Student: What are the two sequences?

Tutor: The target is a SPOR domain-containing protein from Desulfovibrionales: MHEKEAAGPGWWVLAQGGVLDESDFTAREAAREALLERVRRAGILVGENVWVWDLSGRAQLVLTTLPTLERARKLAQRLREKGLAIVVRREMPEGPTRR

The starting binder is a nanobody: EVQLVESGGGLVQPGGSLRLSCAASGRIYSFGAMGWYRQAPGKGRELVAGITLLLEETGYADSVKGRFTISRDNAKNTLYLQMNSLRPEDTAVYYCAFAPRLFDVSRPEDYDYWGQGTLVTVSS

Structure prediction before any mutation:
Amino acid sequence: MHEKEAAGPGWWVLAQGGVLDESDFTAREAAREALLERVRRAGILVGENVWVWDLSGRAQLVLTTLPTLERARKLAQRLREKGLAIVVRREMPEGPTRR
Amino acid sequence: EVQLVESGGGLVQPGGSLRLSCAASGRIYSFGAMGWYRQAPGKGRELVAGITLLLEETGYADSVKGRFTISRDNAKNTLYLQMNSLRPEDTAVYYCAFAPRLFDVSRPEDYDYWGQGTLVTVSS
Repeated sequence: MHEKEAAGPGWWVLAQGGVLDESDFTAREAAREALLERVRRAGILVGENVWVWDLSGRAQLVLTTLPTLERARKLAQRLREKGLAIVVRREMPEGPTRR
Repeated sequence: EVQLVESGGGLVQPGGSLRLSCAASGRIYSFGAMGWYRQAPGKGRELVAGITLLLEETGYADSVKGRFTISRDNAKNTLYLQMNSLRPEDTAVYYCAFAPRLFDVSRPEDYDYWGQGTLVTVSS
């Protein structure tokens, strides 16, 4: 079992990008690559590319997971100052399963 | 994929100073943390100082507060530990460590990468 902070309901800090076209895999890959480039231009290096595809219909990259909302919001504010569109939300058990 | 190489250890008299360096190479992830740990003979490893990479928030063991300063040179991917007012009790092997997913410098169990260590001996 993970340390409690990593195992259960944590808070995702997501970088958000363009719309994911449900009918076009190549367009979805392009939207995700564009987001990755914005993240790199902000000087941010993540470990693995973990993608979330939810009702927003947008490319969303998990930048990190934090144990409390307060810490997640503090980090989100700093990342927004770097020019990134940031969403904070509770980590979901199933995670990103769509391609 | 992350390699850590410490340097700067040696023999110093009580009250003296040393500066340790840790050259980090590889994929140094922005949301991680780096830290210095030490291990005296017959003891477990203990946290000395840590720093988060993006926000640069620092933490220190009580035994070193006011005497040691952790810092980082982002351009060189190098972590430093400035050690002042050294005491015989500071004698240990000092290790540089990196946690790719640790945002809290006080959680030593989450450090995934470790250097080979550099010996600091404080003795008259």

Student: Where do they meet?

Tutor: At a site combining the target's loop around I44 to G47, a strand from L63 to L66, and a helical face from R71 to K82. Numbering is sequential along each chain, not an antibody scheme. Every structure and binding outcome here is predicted by computation, not measured.

Student: Would you expect S30K to loosen the nanobody's hold on the target?

Tutor: Yes, the predicted hold loosens. S30, in CDR1, rests against target I44 and hydrogen bonds with the backbone of L45. With lysine, no reliable pose emerges. A long, charged side chain probably suits this close approach poorly and cannot reproduce serine's short hydroxyl bond.

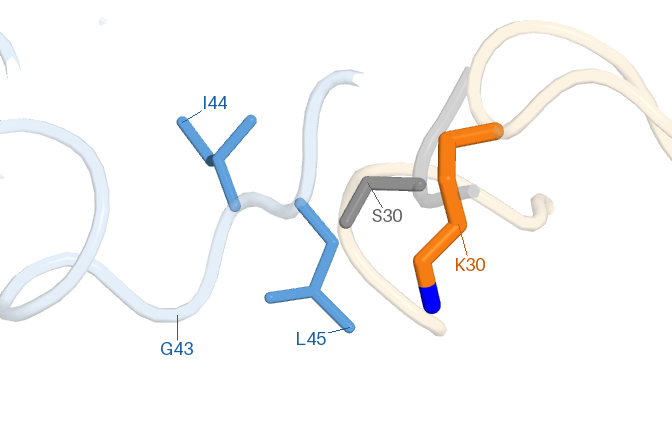
S30K near target G43, I44 and L45, with the old side chain gray, the new one orange and target residues blue. Dashes in these pictures mark polar contacts in a single prediction; the discussion ignores those that don't recur across predictions.

Student: How would you characterise the effect of Y29S with T52G?

Tutor: Unfavourable: predicted binding suffers against the current lead, still the starting design. CDR1's Y29 lies along target L45, V46 and G47, while CDR2's T52 has no lasting contact. The candidate's placement is uncertain. Serine covers less surface and glycine may loosen CDR2, so either could be responsible.

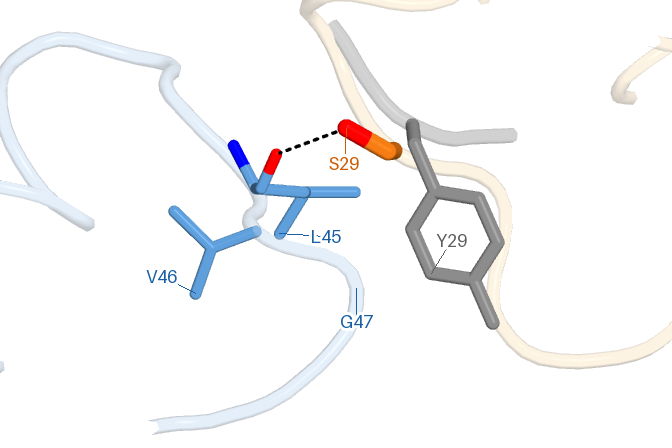
Y29S beside target L45, V46 and G47.

Student: Any binding penalty from S30A with R107V?

Tutor: Yes, a predicted penalty, with no dependable pose. Alanine lacks the hydroxyl that S30 offers target L45, and valine cannot keep the salt bridge between CDR3's R107 and target E5. The two losses can't be separated.

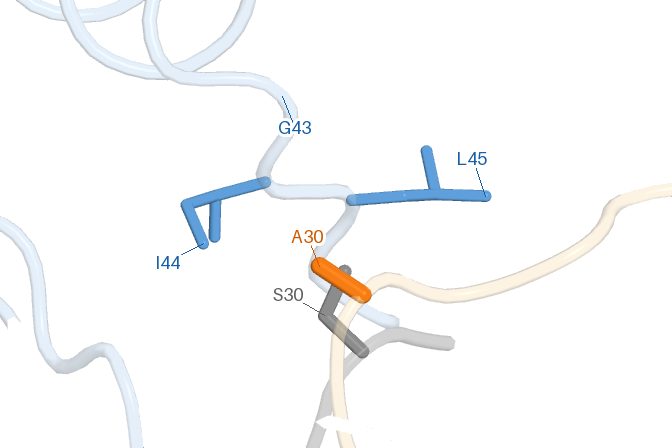
S30A laid onto the earlier pose, near target G43, I44 and L45.

Student: Is the candidate with Y29F and R107G a stronger or weaker binder than the current lead?

Tutor: Weaker, by prediction, and its position is unresolved. Phenylalanine keeps the ring that lay against target L45 to G47, dropping only the hydroxyl. Glycine removes the charge that paired with target E5 and adds flexibility to CDR3, so the milder-looking change may not be the culprit.

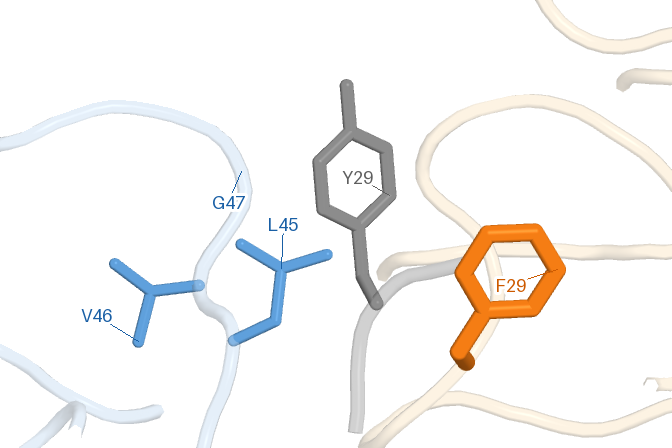
Y29F laid onto the earlier pose, beside target L45, V46 and G47.

Student: Does R27H with Y29R weaken or strengthen binding?

Tutor: It weakens predicted binding. Both original CDR1 residues touch target L45, and the candidate finds no convincing fit. Histidine shortens the reach at 27 while arginine puts a charge beside an uncharged stretch of target loop; either might disturb it.

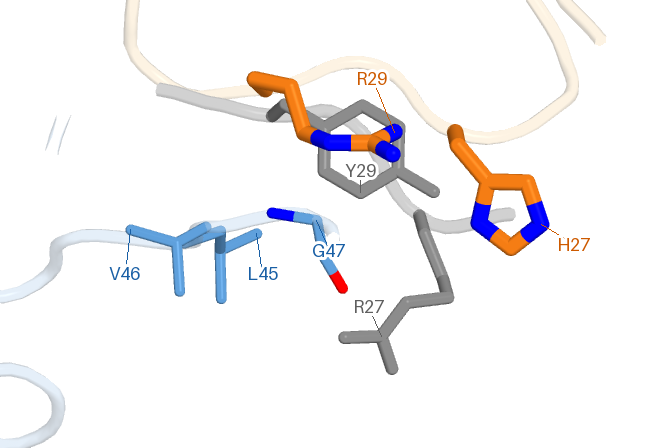
Y29R and R27H beside target L45, V46 and G47.

Student: Would R27H with F31L loosen the hold?

Tutor: Yes, it is predicted to loosen, leaving no trustworthy pose. CDR1's F31 sits among target I44, V46, L63, T64, L75 and L79, a largely hydrophobic pocket. Leucine probably fills it less fully, though R27's contact with target L45 is also at stake.

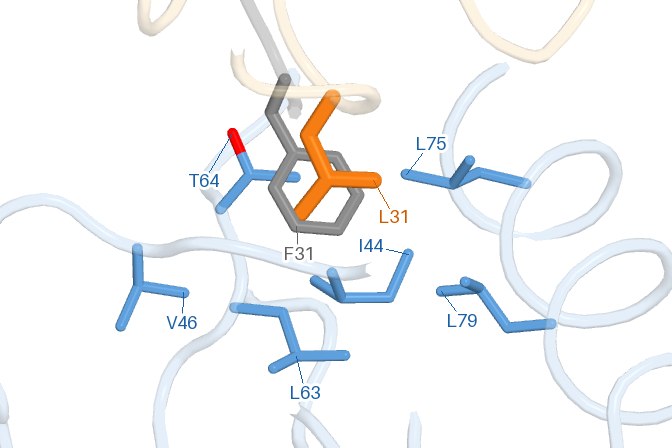
F31L among target I44, V46, L63, T64, L75 and L79.

Student: What is the effect of L54A with D104A?

Tutor: Unfavourable: computed binding suffers and the pose becomes uncertain. CDR2's L54 leans on L75 and L79 of the target helix, which alanine may be too short to cover. CDR3's D104 has no steady target contact, but could matter to its own loop's shape.

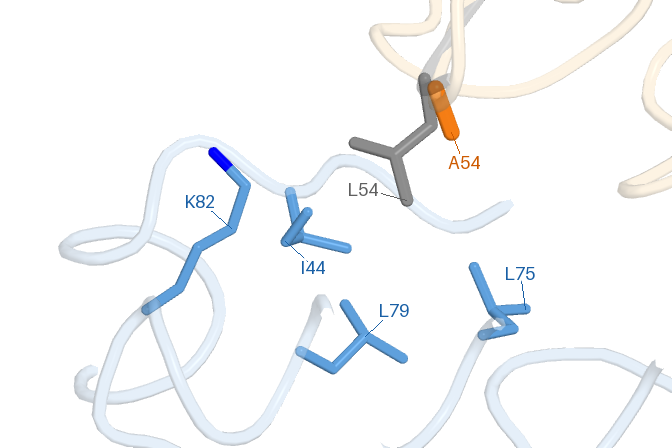
L54A laid onto the earlier pose, near target I44, L75, L79 and K82.

Student: Any penalty from R27L?

Tutor: Yes, a predicted one, and no clear pose. R27 lies against target L45, so leucine might seem a natural partner. The result suggests that arginine's length or polar tip supplies something that hydrophobic contact alone does not.

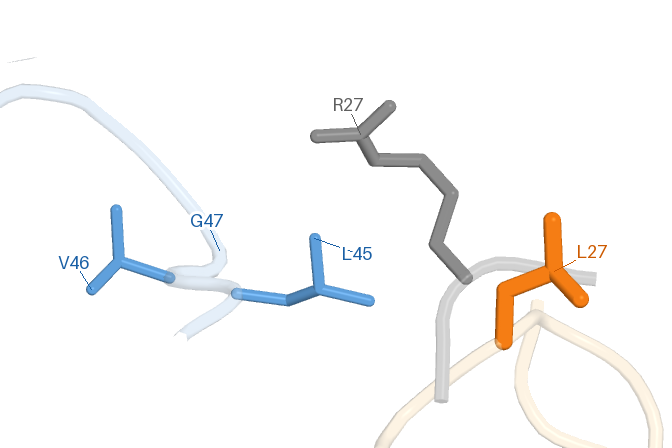
R27L beside target L45, V46 and G47.

Student: Is S30Y with R107Y stronger or weaker than the current lead?

Tutor: Weaker in the prediction, without a settled placement. Tyrosine has a hydroxyl, but on a bulky ring, probably too far out to mimic S30's bond to target L45. The other tyrosine gives up the salt bridge to target E5, so the blame is unclear.

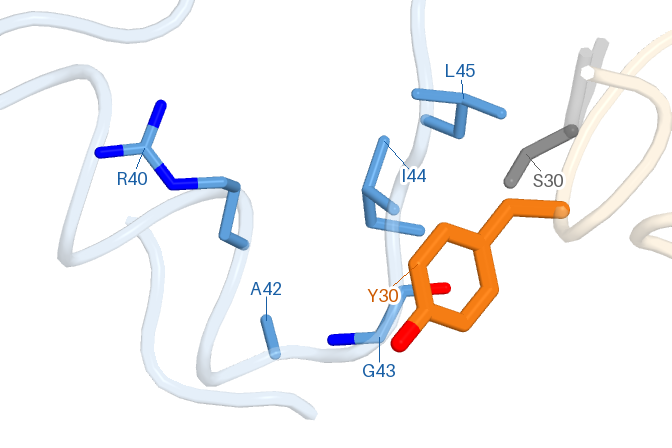
S30Y laid onto the earlier pose, near target G43, I44 and L45.

Student: Does L55M with F103W weaken or strengthen binding?

Tutor: It strengthens predicted binding, and this candidate becomes the current lead. In CDR2, M55 keeps leucine's contacts with target L75 and R78 and adds K74. In CDR3, W103 keeps the contact with target L66 and the backbone hydrogen bond to R71, while spreading onto T65 and P67. Flexible methionine and the broader ring both plausibly cover more surface, but neither can take sole credit.

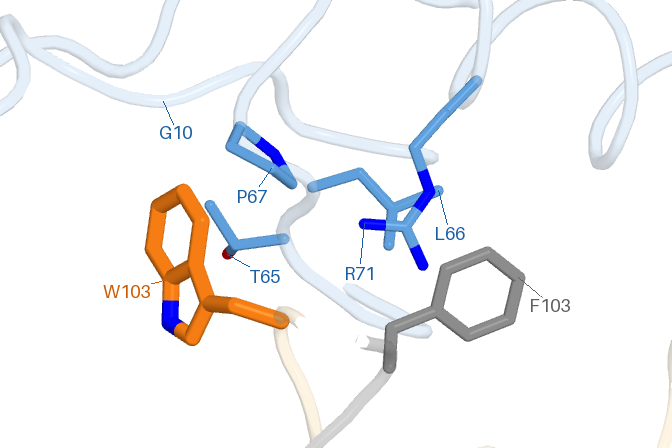
F103W near target T65, L66, P67 and R71, with the old binder laid onto the new pose.

Student: Would you expect L54F to loosen the hold?

Tutor: No, the predicted hold tightens, so F54 joins M55 and W103 in the current lead. Leucine here touches target I44, L75 and L79. Phenylalanine gives up I44 but reaches R78 and K82 as well as both leucines. Its ring probably suits a helical face made of leucines and the hydrocarbon stems of long basic residues.

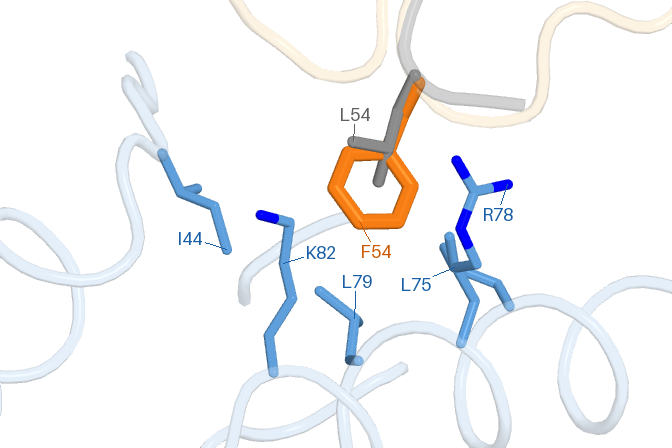
L54F among target I44, L75, R78, L79 and K82.

Student: How would you characterise F54G?

Tutor: Very unfavourable: predicted binding suffers badly, and no credible pose remains. Glycine leaves no side chain to cover target L75, R78, L79 and K82, and may also make CDR2 floppier.

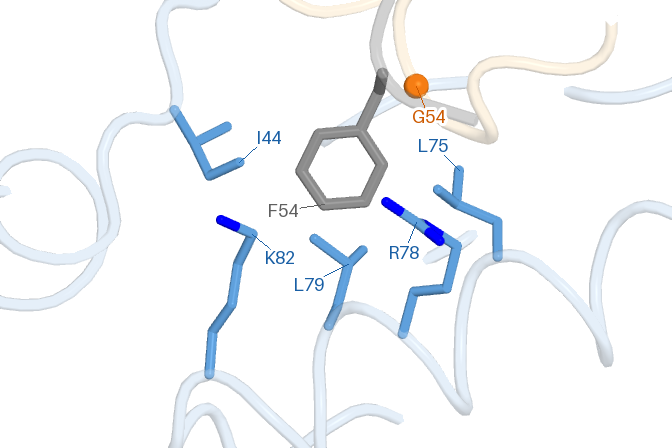
F54G among target I44, L75, R78, L79 and K82.

Student: Any penalty from F31L with R107K?

Tutor: Yes, a modelled penalty. L31 still touches target I44, L63, T64 and L75 but loses V46 and L79, although binder S30 gains a hydrogen bond to the target's G43 backbone. R107 only grazes the target's N-terminus in the current lead, and lysine makes no steady contact. An underfilled pocket is the likelier cause, though it isn't isolated.

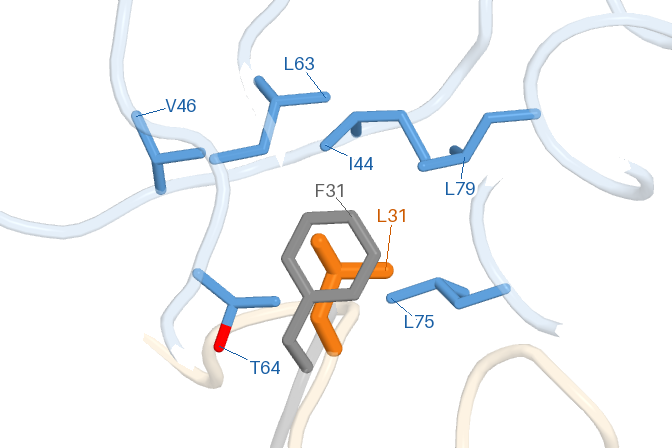
F31L among target I44, V46, L63, T64, L75 and L79.

Student: Is F31H stronger or weaker than the current lead?

Tutor: Far weaker, as predicted, with no reliable placement. Histidine keeps a ring, but a smaller, polar one, among target I44, V46, L75 and L79. Taken with the leucine candidates, this suggests the pocket wants both bulk and hydrophobicity.

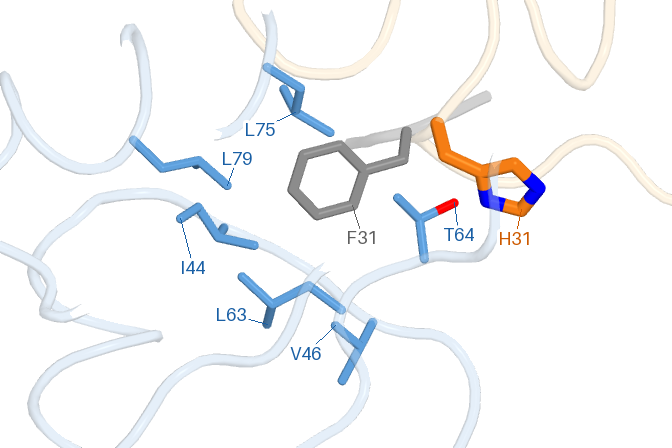
F31H among target I44, V46, L63, T64, L75 and L79.

Student: Does Y29R with F54N weaken or strengthen binding?

Tutor: It greatly weakens predicted binding, and the pose is unresolved. Small, polar asparagine replaces the ring on target L75 and L79, while arginine replaces the one along L45 to G47. The result resembles that of F54G, but either change could contribute.

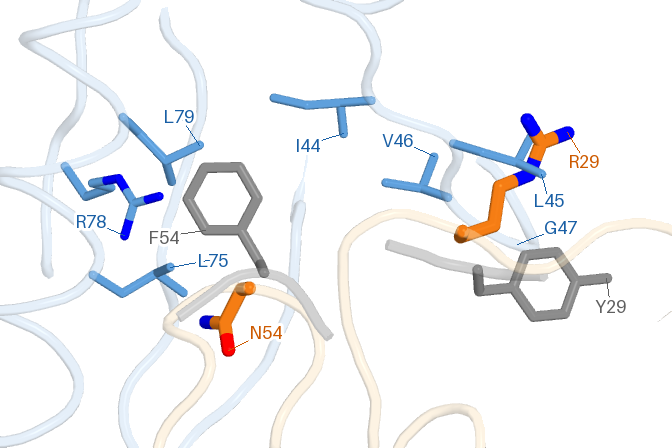
F54N and Y29R laid onto the earlier pose, near target L45, V46, G47, L75, R78 and L79.

Student: Would you expect F54I to loosen the hold?

Tutor: Yes, the computed hold loosens. Isoleucine touches target I44 and L75, with a backbone hydrogen bond to R78, but loses L79 and K82. Hydrophobicity alone seems insufficient; the branched side chain apparently can't span the helix as the ring does.

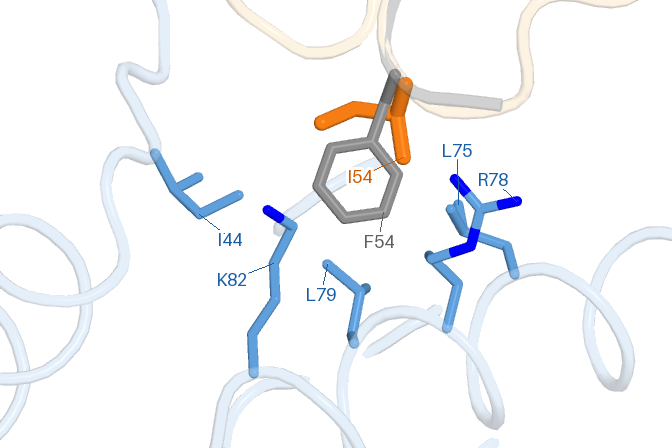
F54I among target I44, L75, R78, L79 and K82.

Student: What is the effect of L102D with E109N?

Tutor: Neutral: predicted binding is about the same, so neither is kept. In CDR3, L102 only brushes target L66 and R71, whereas aspartate forms a salt bridge with R71. Position 109 has no steady contact either way. An exposed salt bridge may barely repay the cost of shedding water.

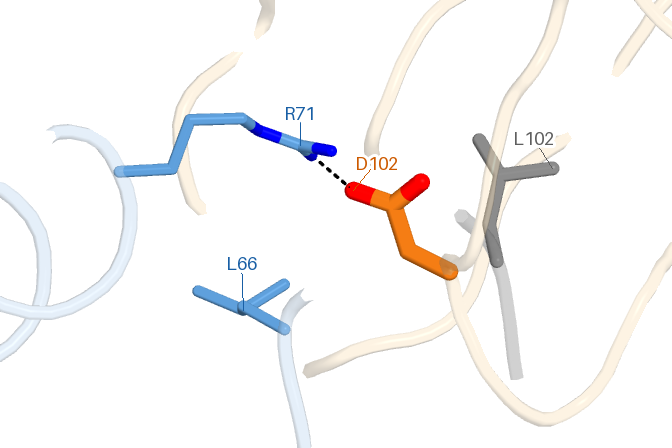
L102D beside target L66 and R71.

Student: Any binding penalty from Y29Q with V105I?

Tutor: None; it's a predicted bonus, and both are carried forward. Q29 keeps target V46 and G47 but lets go of L45, while binder R27 gains a hydrogen bond to the V46 backbone. CDR3's position 105 has no steady contact before or after. Glutamine may let CDR1 settle differently, or isoleucine may steady CDR3; the contacts don't decide it.

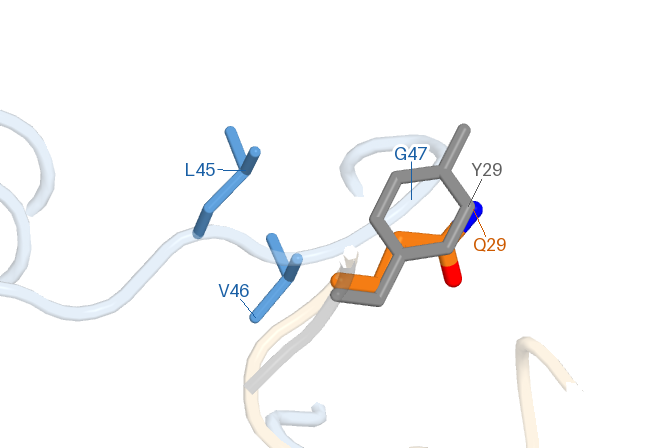
Y29Q beside target L45, V46 and G47.

Student: Which design comes out best overall?

Tutor: The one carrying Y29Q, L54F, L55M, F103W and V105I. Its predicted binding is far better than the start's, though confidence in the modelled interface is only moderate.

Its sequence is: EVQLVESGGGLVQPGGSLRLSCAASGRIQSFGAMGWYRQAPGKGRELVAGITLFMEETGYADSVKGRFTISRDNAKNTLYLQMNSLRPEDTAVYYCAFAPRLWDISRPEDYDYWGQGTLVTVSS

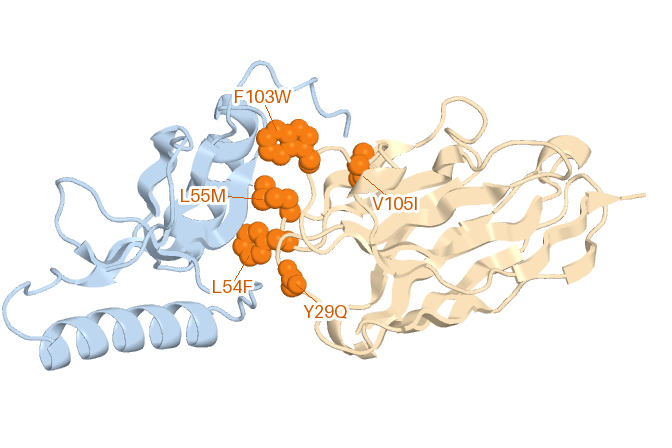
The whole final complex, with the target pale blue, the binder pale orange and side chains that differ from the start as orange spheres.

Student: So what does this target want from a binder?

Tutor: The predictions favour phenylalanine at two binder positions: 31, in the pocket between the target's loop, strand and helix, and 54, across target L75, R78, L79 and K82. Smaller or polar replacements fare worse at both.

Along the target's I44 to G47 loop, they favour small S30 and long R27, both hydrogen bonding to its backbone. Position 29 need not be aromatic, since glutamine works there alongside I105. M55 on the target helix and W103 around target T65 to P67 are favoured as a pair.

The predictions argue against shrinking either phenylalanine, putting lysine at 30 or trading R27 for leucine, and they give little reason to count on an added salt bridge to target R71.